The target is a DUF2384 domain-containing protein from an unclassified Pseudoalteromonas.

Target sequence: MSGIDTSNEIIPFDKKKNIILRTFFNIMDSWYISPTNQVSLLGFECIEDLIELKQPTMTSLTPDTLIRISYILGIYKGLGELFPTREQSDTWIHRPNQAFNGISAIEYMSQGTEVHLQKVREYIDAQKNI

Starting nanobody, numbered sequentially: EVQLLESGGGLVQPGGSLRLSCAASGRTFHPFFTAWFRQAPGKERELVSEIFADIIIMYADSVKGRFTISRDNSKNTLYLQMNSLKPEDTAVYYCNAEDWYNGRKNDYWGQGTLVTVSS

A model of the two together, with the target as the first chain:
């Protein structure tokens, strides 16, 4: 069999979607992320997409959105493992960091594609392996 | 490339326990979804349990409280501990994972391992 079997996207049942989205937005609240930055983190073009995502009638998530959410959750978990208190882990995301050219991880992730999210996740993972 | 291989299936009496394993081989791989599915004869394949982003664990209602999913990232292995097994748990159990690699989403399935719960 050539290639990778991509035949079945089984994710977007209402319960699964709602748990994933609730967790993501709880993190956005804990990090005090503006709606504008949430749009960028999710790879959306406009605030209307974010509003629609929050509606109880939303029935699916794209693979790109799920990947971005996955990176955010992994970053949140990794920060919780690195720091002894939630206050420390939740404030880190806003502090300027030379690894991101002197801007915060949130600013860095808000500028780009999912690659920026991946790089922050990899940075956090690298800090855990010291 | 990545290959998934299930093990641990077999014949067990009702009320018994089994532990399924799913080992990943090939390149180093960091899935954002890992899951167990099952398919009983004549039925559609159904989700048993999954882990999203190593944090969010979900169970089908029919197995909640009896089955426990876990993952050992150091061994690239996904587990399903199945306790209090019932005849209706008889199925082929499949391991599934999704990752992002080389700029695309990839979806991997194991070959399945048969679990039979019978007197």
């Amino acid at each position: 069999m050539s290639g990778i079997d991509t035949s079945n996207e089984i994710i977007p049942f209402d319960k699964k979607k709602n748990i994933i989205l609730r967790t993501f937005f709880n993190i956005m609240d804990s990090w005090y992320i503006s709606p504008t930055n949430q749009v960028s983190l999710l790879g959306f073009e406009c605030i209307e997409d974010l509003i629609e995502l929050k509606q109880p009638t939303m029935t699916s998530l794209t693979p790109d959105t799920l990947i971005r959410i996955s990176y955010i959750l992994g970053i949140y978990k990794g920060l919780g493992e690195l720091f002894p208190t939630r206050e420390q882990s939740d404030t880190w995301i806003h502090r300027p960091n030379q690894a991101f050219n002197g801007i915060s991880a949130i600013e860095y992730m808000s500028q780009g594609t999912e690659v920026h999210l991946q790089k922050v996740r990899e940075y956090i993972d690298a800090q855990k392996n010291i | 490339e990545v290959q998934l291989l299930e093990s641990g299936g077999g014949l067990v009496q009702p009320g018994g326990s089994l532990r399924l394993s799913c080992a990943a081989s090939g390149r180093t791989f960091h899935p954002f979804f890992t899951a167990w599915f099952r398919q009983a004869p004549g039925k559609e394949r159904e989700l048993v349990s999954e882990i999203f982003a190593d944090i969010i664990i979900m169970y089908a209602d029919s197995v909640k409280g009896r089955f426990t999913i876990s993952r050992d990232n150091s061994k690239n292995t996904l587990y399903l501990q199945m306790n209090s097994l019932k005849p209706e748990d008889t199925a082929v159990y499949y391991c599934n994972a999704e990752d992002w690699y080389n700029g695309r989403k990839n979806d991997y399935w194991g070959q399945g391992t048969l679990v039979t719960v019978s007197s």

All structures and binding outcomes here were computed, not measured.

Round 1 combined I56→E and M58→W, and the predicted binding call was a loss. Both CDR2 residues had packed against the target: I56 on I19, I20, T23 and L73, and M58 on K16 and I19. The variant could not be placed confidently. Burying a charge in that hydrophobic patch was a plausible cost, though the bulky tryptophan may have contributed.

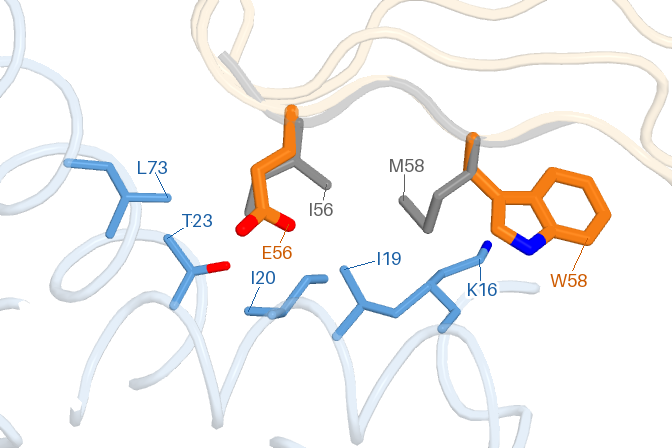
I56→E and M58→W near target K16, I19, I20, T23 and L73, with old side chains gray, new ones orange and target residues blue. The close-ups each come from a single predicted structure, whose polar contacts are dashed; the text counts only contacts that most of the models share.

Round 2 introduced D54→Q, I55→E and N106→S; predicted affinity fell below the starting design's. Binder D54 had made a backbone hydrogen bond to target K77, I55 had rested on target L73 and K77, and N106 had no steady contact. No reliable pose emerged. Losing the hydrophobic I55 may have hurt, but the mutations could not be separated.

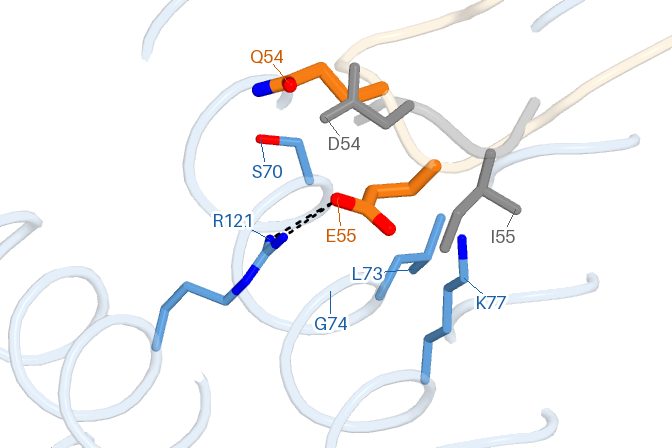
I55→E and D54→Q near target L73, K77 and R121.

With M58→F and W100→Y in round 3, the binder was predicted to grip better. F58 kept target K16 and I19 and also reached I11. In CDR3, Y100 retained the tryptophan's contact with target I67 and added P63. The pose shifted, bringing binder H30 onto target Y71. Either ring could have helped, and both were carried forward.

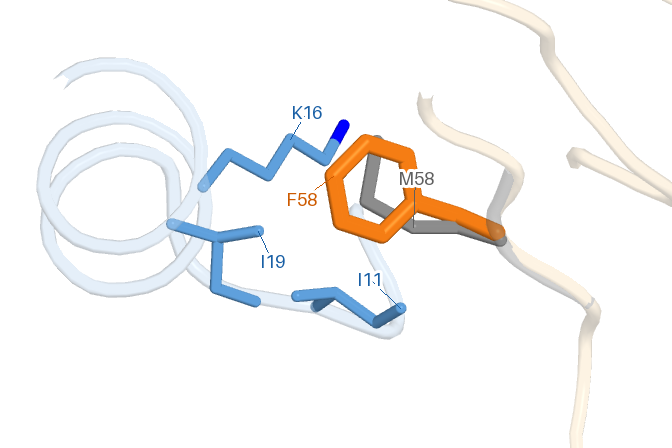
M58→F near target I11, K16 and I19.

By the model's reckoning, round 4's F52→L variant was a weaker binder than the best design so far. F52 had sat among target I20, L66, I69, S70 and L73, and with leucine the pose became uncertain. Since leucine is also hydrophobic, this site probably needed the ring's size and flat shape.

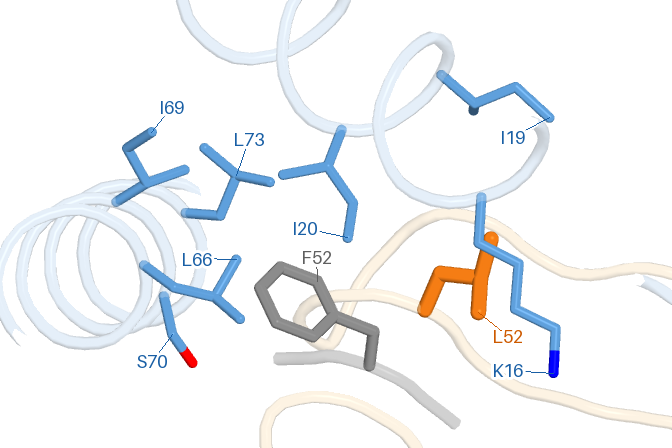
F52→L near target I20, L66, I69, S70 and L73.

For D54→E and Y100→H in round 5, the computed call was a large loss. Binder D54 had been holding target K77 through a backbone hydrogen bond and R121 through a salt bridge, while Y100 covered P63 and I67. The variant found no dependable pose. Glutamate keeps the charge but reaches farther, and histidine offers less nonpolar surface than tyrosine; either could have mattered.

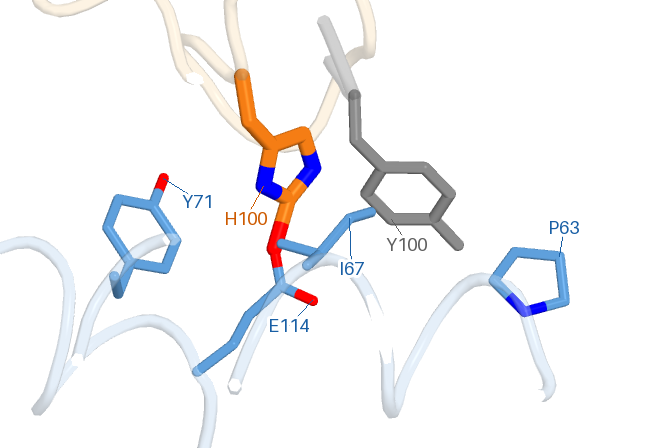
Y100→H near target P63, I67, Y71 and E114.

Round 6 paired F33→W with F52→L; modelled affinity dropped far below the best design so far. Binder F33 had only grazed target I20, whereas F52 filled the hydrophobic site beside it. Placement was again uncertain. The setback exceeded that of F52→L alone, suggesting that tryptophan at 33 added a cost.

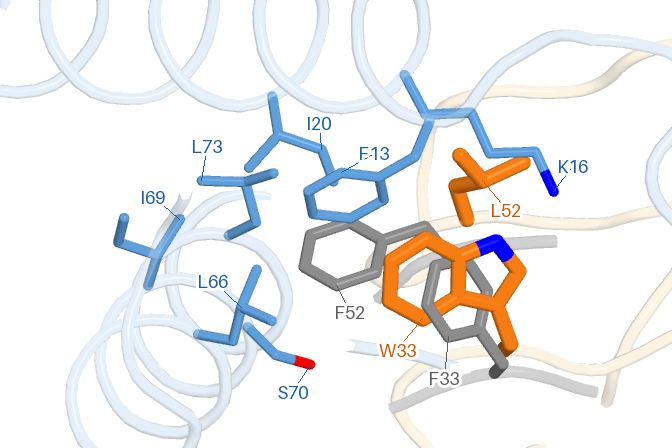
F52→L and F33→W near target F13, I20, L66 and L73.

With Y100→K in round 7, the predicted grip became far stronger. Tyrosine had packed on target P63 and I67. Lysine lay against P63 and D64 and formed salt bridges with D64 and E114, apparently supplying a charge this acidic patch had lacked. Binder F32 also gained target P63 and L66, and F33 settled onto I20. K100 was kept.

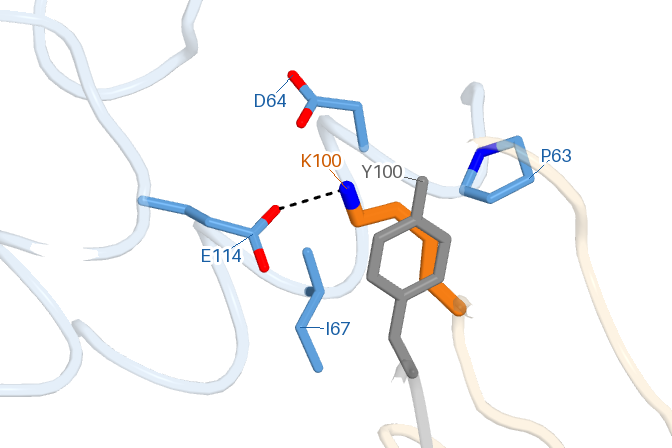
Y100→K near target P63, D64, I67 and E114.

The model rated round 8's K105→F variant weaker than the best design so far. Both side chains touched target P63, but the pose moved. Binder E50 gained packing on target K16, while F32, F33 and D54 lost packing on P63, I20 and K77, respectively. A positive charge may have suited the surroundings of target D64, although K105 had shown no salt bridge.

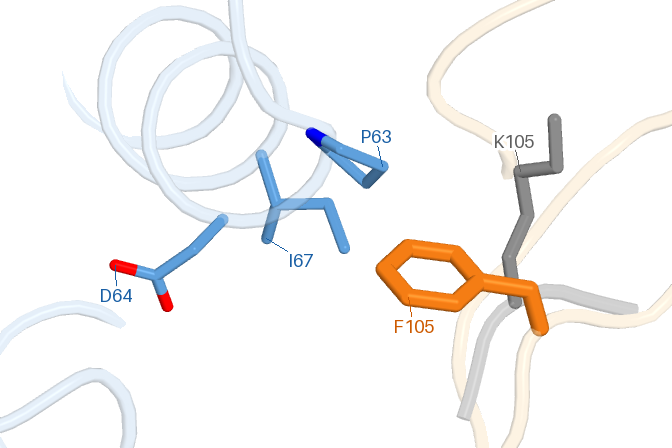
K105→F near target P63, D64 and I67.

Round 9 brought F29→S, T34→M and A53→G, and the predicted call was a gain. Binder positions 29 and 34 made no steady contact before or after. A53 had packed on target S70 and L73, whereas glycine merely brushed these and G74. The same three packing contacts lost in round 8 disappeared here too, so contacts did not explain the gain. All three mutations were carried forward.

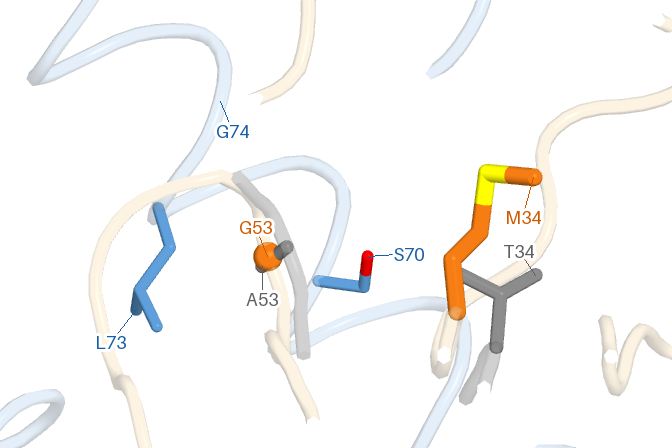
A53→G and T34→M, with target S70, L73 and G74.

Round 10 tested F32→N and D54→S; computed affinity fell far below the best design so far. In CDR1, F32 had covered target L66 and I67, while D54 engaged target K77 and R121. No trustworthy pose remained. Asparagine suits a hydrophobic surface poorly and serine cannot form a salt bridge, so both were plausible causes.

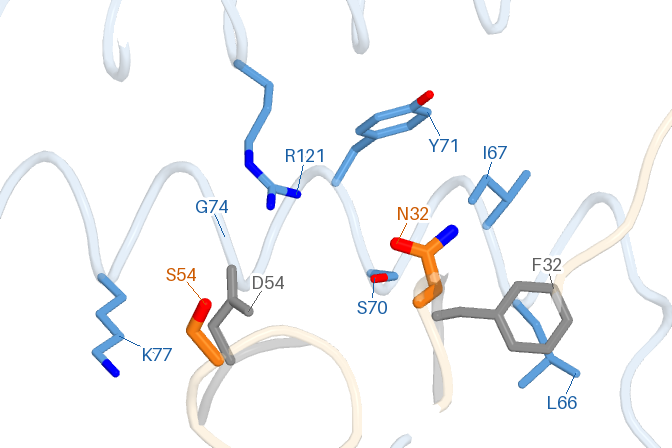
F32→N and D54→S near target L66, I67, K77 and R121.

With I56→P in round 11, the binder was expected to grip far worse. Isoleucine's packing on target I19, I20, T23 and L73 vanished, and proline made no steady contact. The pose shifted: binder H30, F58 and K100 each lost a contact, while F32, E50 and I57 each gained one. Proline probably both vacated the patch and constrained the CDR2 backbone.

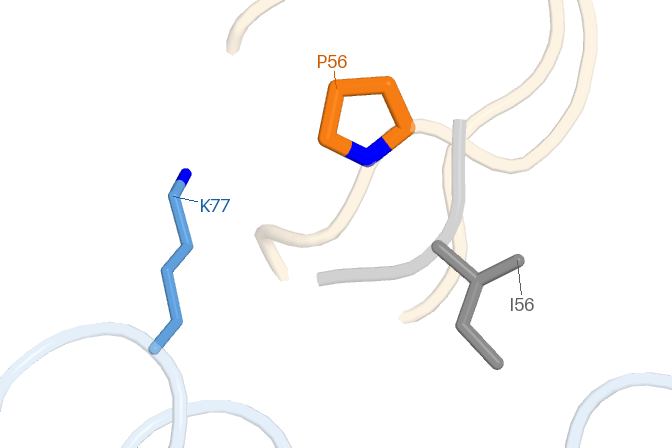
I56→P, with target K77.

In the model, round 12's G53→N variant bound far more weakly than the best design so far. Glycine had skimmed target S70, L73 and G74, and asparagine left the pose unresolved. Alanine had fitted here earlier, so the gap against this helix probably admitted only very small residues.

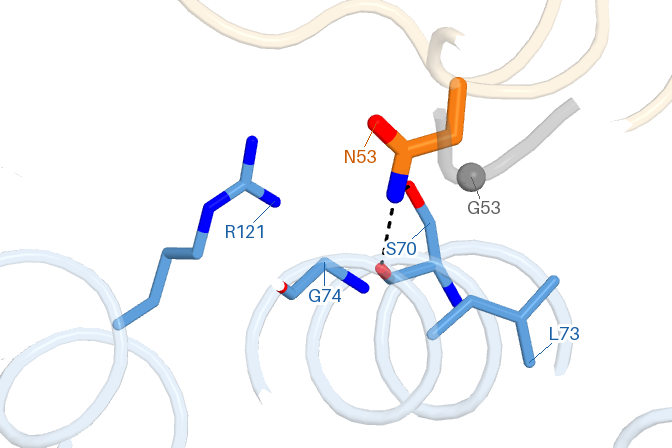
G53→N near target S70, L73, G74 and R121.

For E98→K and N106→V in round 13, the computed call was a gain. Neither CDR3 position touched the target steadily, before or after. The pose shifted, and binder framework residue D61 met target N8. An indirect effect on loop shape or overall charge was possible, but the contacts left the cause open. Both mutations were kept.

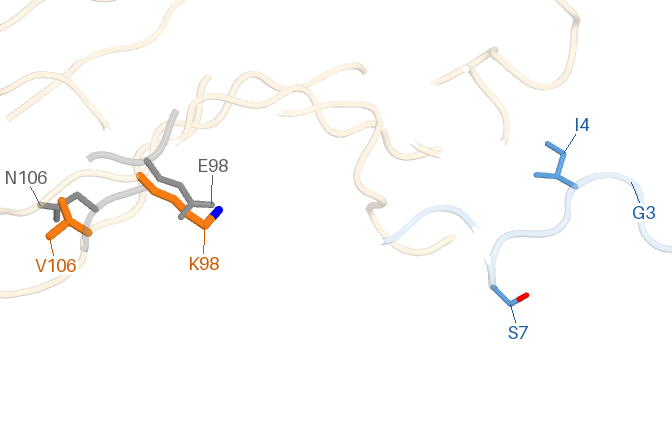
E98→K and N106→V, with target G3, I4 and S7.

Round 14 combined F58→M and K100→E; predicted affinity sank far below the best design so far. M58 kept target K16 but lost I11 and I19. E100 still packed on target P63 and I67, but put a negative charge beside D64 and E114, where lysine had formed salt bridges. The pose moved, separating binder D61 from target N8. Repulsion fitted the lesson of round 7, though reduced packing at 58 may have shared the blame.

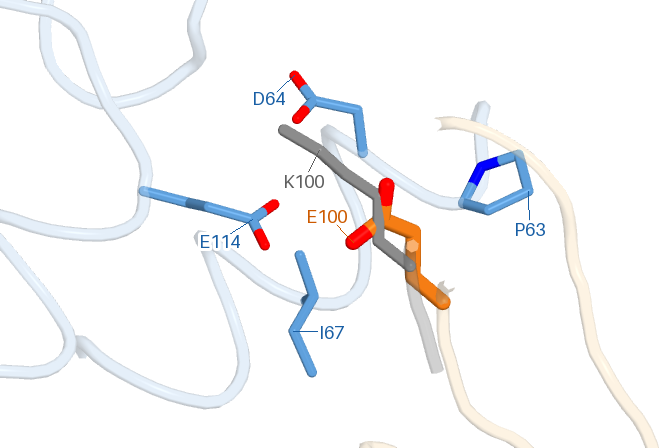
K100→E near target P63, D64, I67 and E114.

With I57→T and Y101→R in round 15, the modelled grip stayed about the same. Neither binder position made steady contact in either form, which probably explained the tolerance. The pose shifted and binder D61 left target N8. The mutations were not adopted.

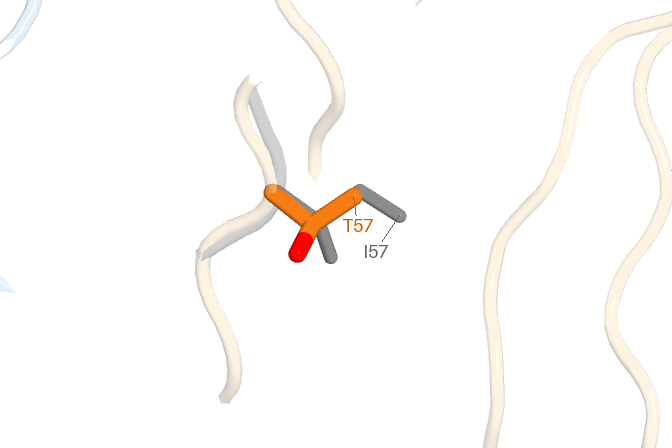
I57→T, with no target residue close enough to be drawn.

The best design overall came from round 13 and carried F29→S, T34→M, A53→G, M58→F, E98→K, W100→K and N106→V. It had a confidently modelled interface and was predicted to bind far better than the starting nanobody.

Final sequence: EVQLLESGGGLVQPGGSLRLSCAASGRTSHPFFMAWFRQAPGKERELVSEIFGDIIIFYADSVKGRFTISRDNSKNTLYLQMNSLKPEDTAVYYCNAKDKYNGRKVDYWGQGTLVTVSS

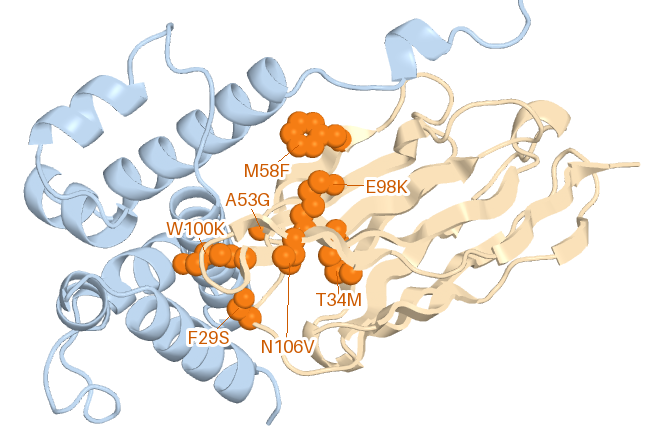
The final complex, with the target pale blue, the binder pale orange and side chains differing from the start as orange spheres.

Against this target, the predictions favored a hydrophobic CDR2 core: phenylalanine at binder position 52 and isoleucine at 56, covering the surface around target I20 and L73, with a tiny residue at 53. They also favored lysine at 100, facing target D64 and E114, and keeping lysine at 105. Less certainly, since they were only changed alongside other residues, binder F32, I55 and F58 extended the packing and D54 paired with target R121. Binder E50 bridged to target K16 but was never varied. The predictions argued against shrinking the ring at 52, adding bulk at 53, placing proline at 56 and, probably, putting acidic residues at 55, 56 or 100.